Target, an Enterococcus ribosomal-protein-alanine acetyltransferase: MKIKTLTDYPDQEALARQLEELVETAFTEGVSWNYQAFISDFHSQFARYFLLEEDGNIIGLVNGHQLFDEFELFLLAIHPDFRKKGLATCLFQSMEDQLQRQKVQQILLEVRASNQRALKLYEQFSFERYHIRKNYYEQPVEDAWLLRKRVKEQTHG

Starting minibinder, 93 residues: SQERLERLIDFAAEEIEELERLMRRSGDEETREEAERLIDMLDEALQILQEPINKAMADADPDEREELERLDRRLQRLEERNRRNRDLNRPRQ

Structure prediction before any mutation:
Amino acid sequence: MKIKTLTDYPDQEALARQLEELVETAFTEGVSWNYQAFISDFHSQFARYFLLEEDGNIIGLVNGHQLFDEFELFLLAIHPDFRKKGLATCLFQSMEDQLQRQKVQQILLEVRASNQRALKLYEQFSFERYHIRKNYYEQPVEDAWLLRKRVKEQTHG
Amino acid sequence: SQERLERLIDFAAEEIEELERLMRRSGDEETREEAERLIDMLDEALQILQEPINKAMADADPDEREELERLDRRLQRLEERNRRNRDLNRPRQ
């Protein structure tokens, strides 16, 4: 299974529709990423997308922004029918390898304090909580846990 | 967290200084085009940096707010500097 990026998909409107469908299917609660959010984000020079495709369908997504030596992860989604096959780990490791080559030193993310499934997954990826932002989320009001992971060290020249 | 934002703003400031050094080296079209790409990249980087400052301001107590306002003013000055660089880098005629 091959990891693909934005440059593999010249039809960005079709990709944005598939990503919207993926996130709607992967997250039982509403997410703010819709078709227009993806289209807008595709135009950013800092946007990075790592995608899994099965039989022409996008079944996995990790995206975020790479700004200088940091990467802020926004979404990590695996289609429910493809879960428990190690695909989230494969996708994340492939992303981290690319970020390392680009001299990124940290990966950061925000997550609802109650999202135990995501927290367990991020713990498996060696993320650590470094801050709590009180009452950050709404509907319902909830703390955000700010997590970070140090990207593996490169060999020095 | 405010140290992180300051570090990212320091990165942006350094990149603007590199851009300005590039613009002083030569007036040829290749240099002007490279500078234009950097100016566009920096405009977007500065816009991206605005969001975490705004988010942090929403929850800040008075001491945190004062420091975040200082970082915001710093970011605004970088934005003004990049706009000046764009004006100086306009194509000939």

The binder's first helix lies against target F68, D69 and E70, while its second covers target S44 to F46 and reaches L67 and Y136. All structures and binding effects here are computed, not measured. Each mutant is made from the template, the best design so far, and compared with it.

Problem: What does F11Q do to the binder's predicted affinity?

Solution: Nothing meaningful, so the template stays. In the first helix, F11 packs against target F68 and D69. Glutamine keeps the F68 contact and hydrogen-bonds to D69, suggesting that an aromatic ring is optional here.

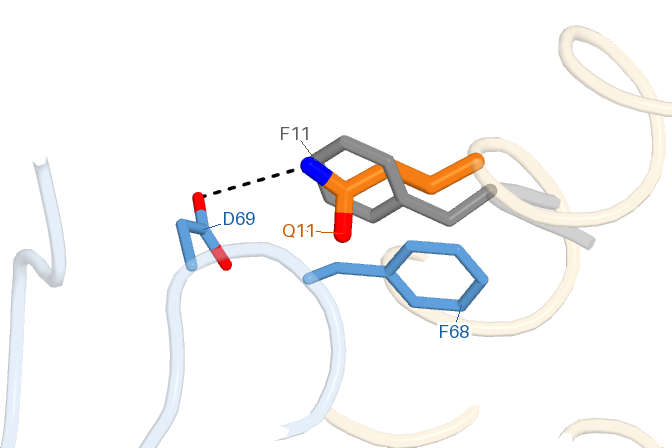
F11Q beside target F68 and D69, with the old side chain gray, the new one orange and the target blue. The close-ups each come from a single predicted structure, whose polar contacts are dashed; only those that persist from model to model count as bonds in the text.

Problem: Is F11E/E44S expected to keep, gain or lose binding?

Solution: It is expected to lose a great deal, and cannot be placed reliably on the target. Binder E44, in the second helix, hydrogen-bonds to target S44 and the Q45 backbone and packs against S44 and F46. Serine may fall short of them, while E11 may repel target D69.

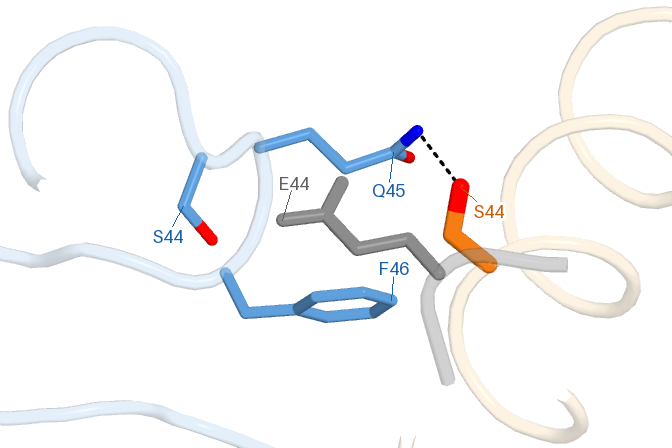
Binder E44S with target S44, Q45 and F46.

Problem: Does F11N/A12L/K55L gain or lose modelled affinity?

Solution: It loses affinity. Binder N11 and L12 still touch target F68, now joined by E15, but the contact from position 11 to D69 disappears. L55 rests on target Y136 without lysine's hydrogen bond. Either loss could contribute.

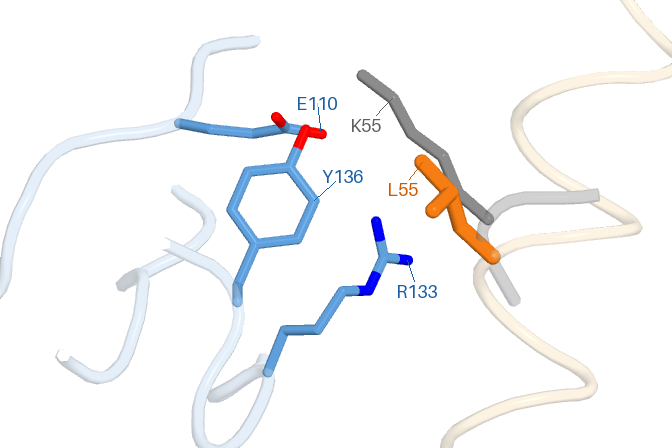
K55L near target E110, R133 and Y136.

Problem: After E44T, is the binder predicted to attach better?

Solution: No, far less well, with no dependable placement. This lone substitution shows that binder E44 matters. Threonine can form hydrogen bonds, but probably lacks the reach to span target S44, Q45 and F46.

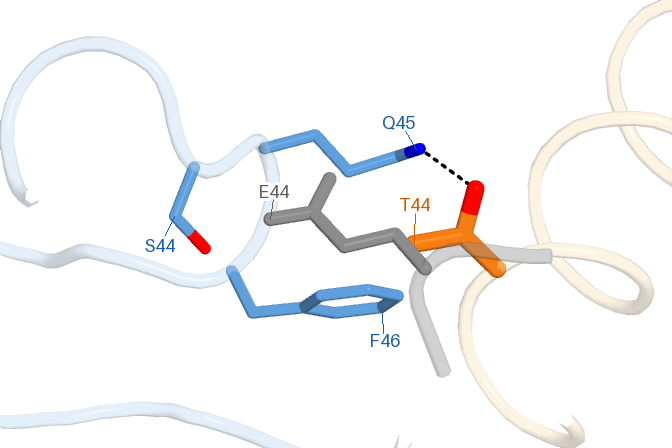
E44T with target S44, Q45 and F46.

Problem: E44V/I48K would impair predicted recognition of the target. True?

Solution: True, severely, and the binding geometry becomes uncertain. Valine cannot make E44's hydrogen bonds, and lysine brings a charge to where binder I48 meets the ring of target F46. Losing E44 could be enough by itself.

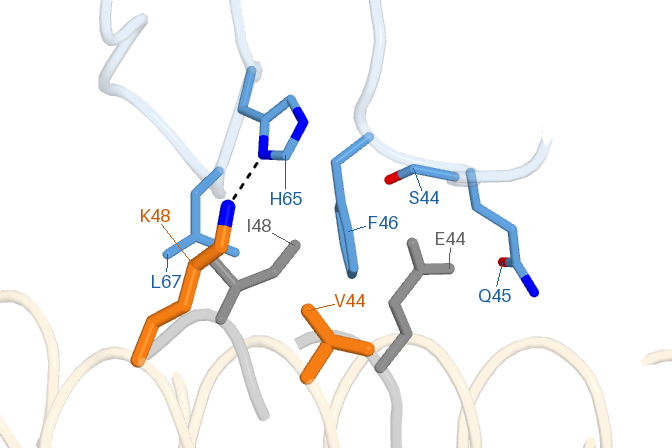
E44V/I48K among target S44, Q45, F46, H65 and L67.

Problem: What's M41N likely to do to binding?

Solution: Likely diminish it sharply, leaving no convincing complex. Binder M41, a helical turn before E44, lies against target F46. A polar amide may be a poor neighbor for that ring, and asparagine also tends to weaken helices.

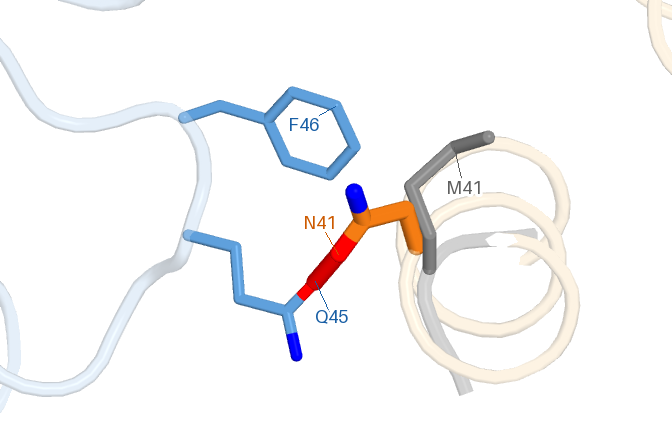
M41N next to target Q45 and F46.

Problem: What does E15L/M41I/E44D do to computed affinity?

Solution: It lowers it greatly, and the binder's position is unresolved. In the template, E15 only grazes target F68, while M41 and E44 meet F46. Aspartate keeps E44's charge but is one carbon shorter, which fits a need for reach, although the other substitutions may share the blame.

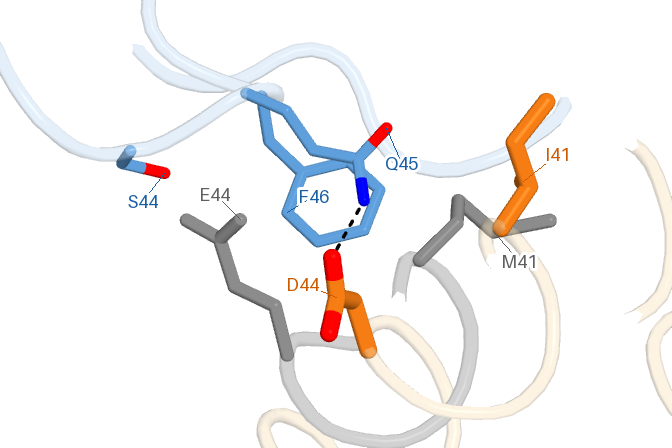
E44D and M41I with target S44, Q45 and F46.

Problem: Should we expect D40E/I48V/R65E to keep, gain or lose binding?

Solution: Expect a large loss, with no trustworthy arrangement of the chains. Binder D40 just brushes target Q45, and R65, in the third helix, makes no lasting contact. Trimming I48 may loosen packing on target F46, but that effect is not isolated.

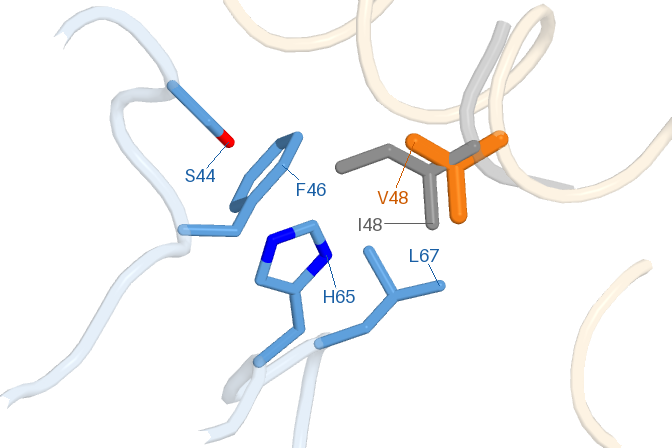
I48V amid target S44, F46, H65 and L67.

Problem: Does F11H/A12I/E44S gain or lose predicted affinity?

Solution: It loses heavily, and no credible bound structure emerges. Two substitutions alter the binder's face against target F68. Their effects are hard to read, because E44 is again replaced by a shorter residue.

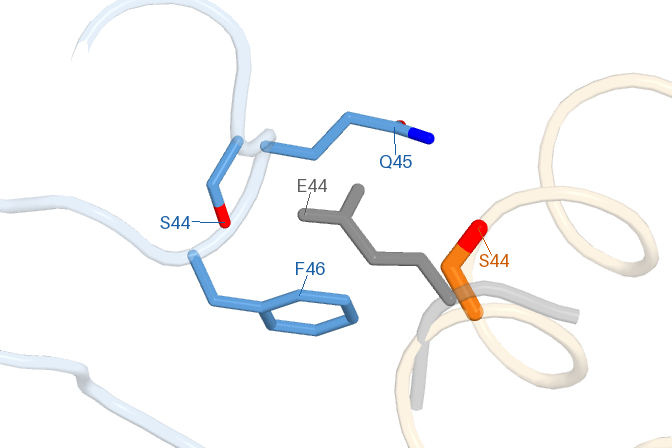
E44S, laid onto the earlier design's pose, with target S44, Q45 and F46.

Problem: After A12V/I48V, is the binder expected to attach better?

Solution: No, much less well, and its placement is doubtful. Valine adds a branch beside target F68 and removes a carbon beside F46. Both mutants carrying I48V fare badly, which casts suspicion on it without clearing A12V.

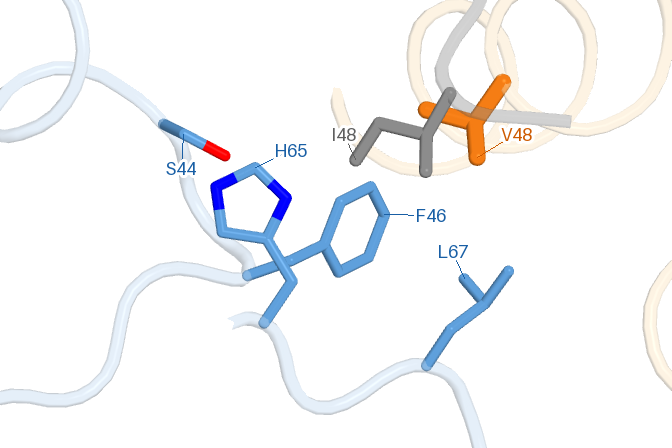
I48V facing target S44, F46, H65 and L67.

Problem: M41A/L49I would impair modelled recognition. True?

Solution: Not true; recognition improves, and this mutant becomes the template. Binder A41 only skims target Q45 and F46. I49 keeps leucine's contact with target L67, which I48 now reaches too, so the second helix may sit more snugly. Neither substitution can take sole credit, but M41N's trouble now seems to lie in asparagine's chemistry rather than lost bulk.

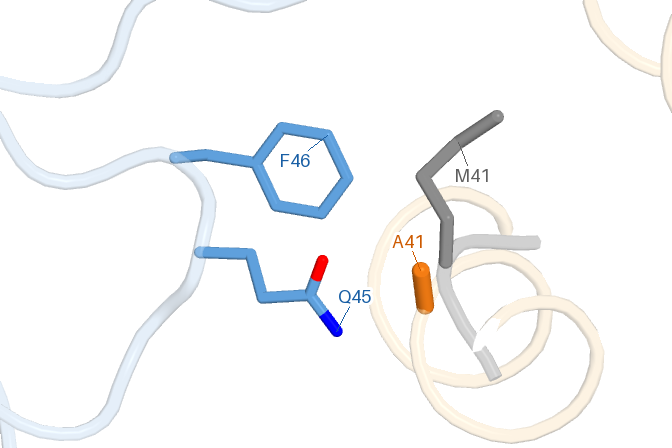
M41A beside target Q45 and F46.

Problem: What's R7K likely to do to binding?

Solution: Likely enhance it, so K7 joins the template. In the first helix, arginine forms salt bridges with target D69 and E70, whereas lysine keeps only the one to D69. A positive charge still faces this acidic patch, but the contacts do not explain the gain.

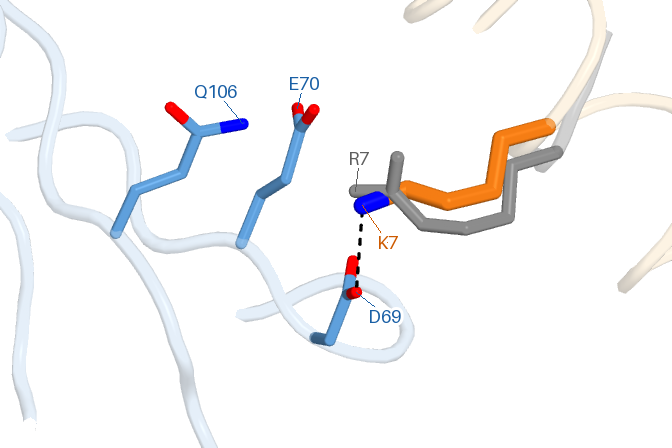
R7K near target D69, E70 and Q106.

Problem: What does F11Q/E29A/A41L do to predicted affinity?

Solution: Nothing meaningful, and the template is unchanged. Binder Q11 retains target F68 but not D69, and position 29 stays clear of the target. L41 packs more fully against target Q45 and F46 with no net benefit, again suggesting that bulk there is optional.

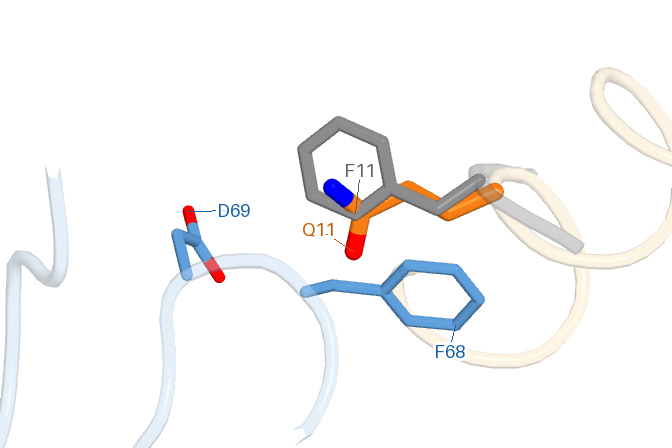
F11Q with target F68 and D69.

Problem: Is F11Q/A58L/E67Q expected to keep, gain or lose binding?

Solution: It is expected to gain, and all three substitutions enter the template. Binder L58, late in the second helix, reaches target Y136, which alanine does not. Q11 rests on target F68, and binder Q67, in the third helix, has no steady partner. Since F11Q alone is neutral in the starting design, the new leucine contact is a plausible, unproven cause.

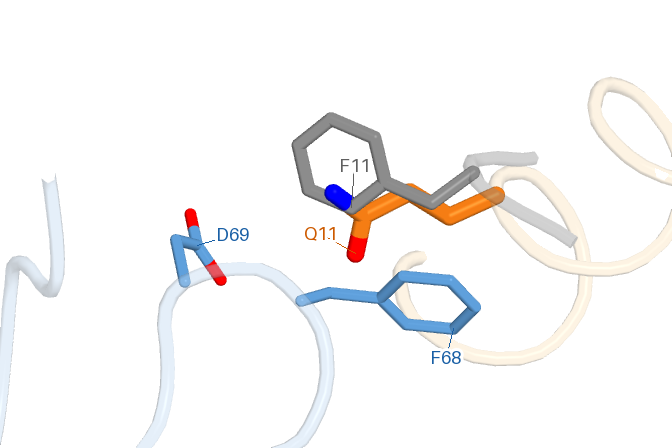
F11Q alongside target F68 and D69.

Problem: Does R4Y/A56G gain or lose computed affinity?

Solution: It loses a great deal, and its docking becomes unreliable. Binder R4 packs against target E70 and L108 and forms a salt bridge with E70 that tyrosine cannot replace. A56 scarcely meets target R133, but glycine could destabilize the second helix, so either may be responsible.

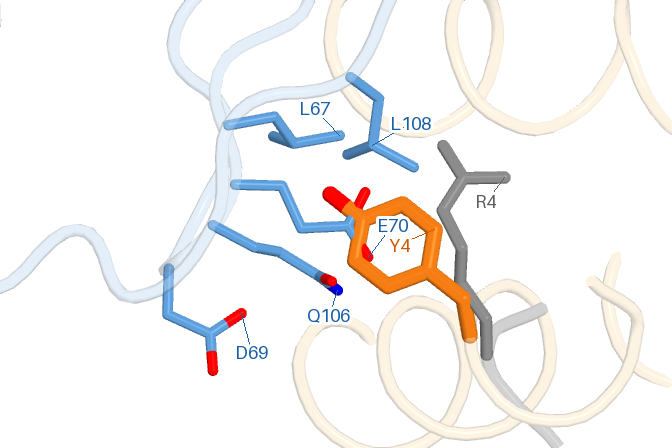
R4Y, laid onto the earlier design's pose, near target D69, E70 and L108.

Problem: After E3A/P52K, is the binder predicted to attach better?

Solution: Yes, and both substitutions are kept. Neither binder E3 nor A3 holds on to the target. P52 has no stable partner either, but K52 forms salt bridges with target E70 and E72, while binder K55 stops packing against Y136. The new charge pairs probably help, and removing proline may steady the second helix, though a role for E3A is not excluded.

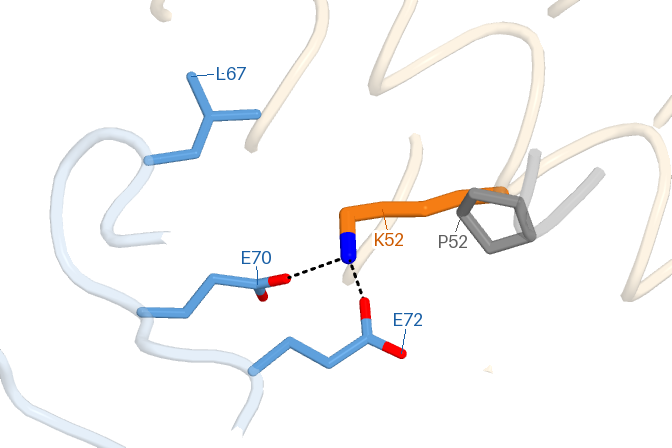
P52K with target L67, E70 and E72.

The best design carries E3A/R7K/F11Q/M41A/L49I/P52K/A58L/E67Q. It is predicted to bind far better than the start, with a confidently modelled interface.

Final sequence: SQARLEKLIDQAAEEIEELERLMRRSGDEETREEAERLIDALDEALQIIQEKINKAMLDADPDEREQLERLDRRLQRLEERNRRNRDLNRPRQ

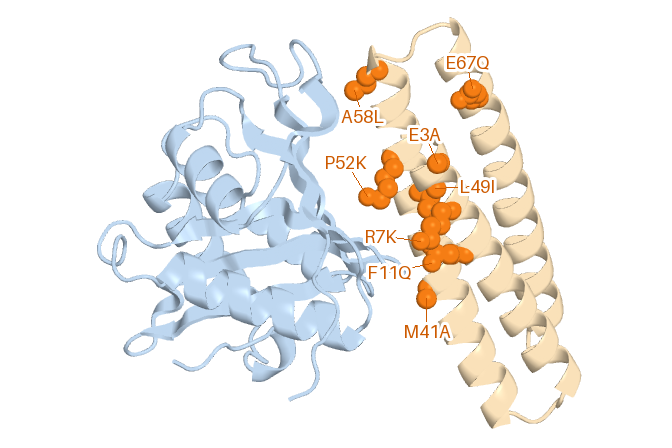
The final complex, with the target pale blue, the binder pale orange and side chains that differ from the start as orange spheres.

The predictions favor a binder that covers target F46 and L67 with nonpolar A45, I48 and I49, and keeps glutamate at 44 to hydrogen-bond with target S44 and the Q45 backbone. They favor positive side chains, R4, K7 and K52, facing the target's acidic D69, E70 and E72. Binder Q11, A12 and E15 lie against target F68, with no apparent need for a ring at 11. Farther along, binder L58 packs on target Y136, K55 bonds with Y136 and E110, and D59 pairs with H131 and R133.

The clearest things to avoid are a shorter side chain at binder position 44 and asparagine at 41, where alanine or leucine appears acceptable. Shrinking or charging I48, and removing the charge of R4 or K55, also look risky, though those substitutions appear only in combination with others.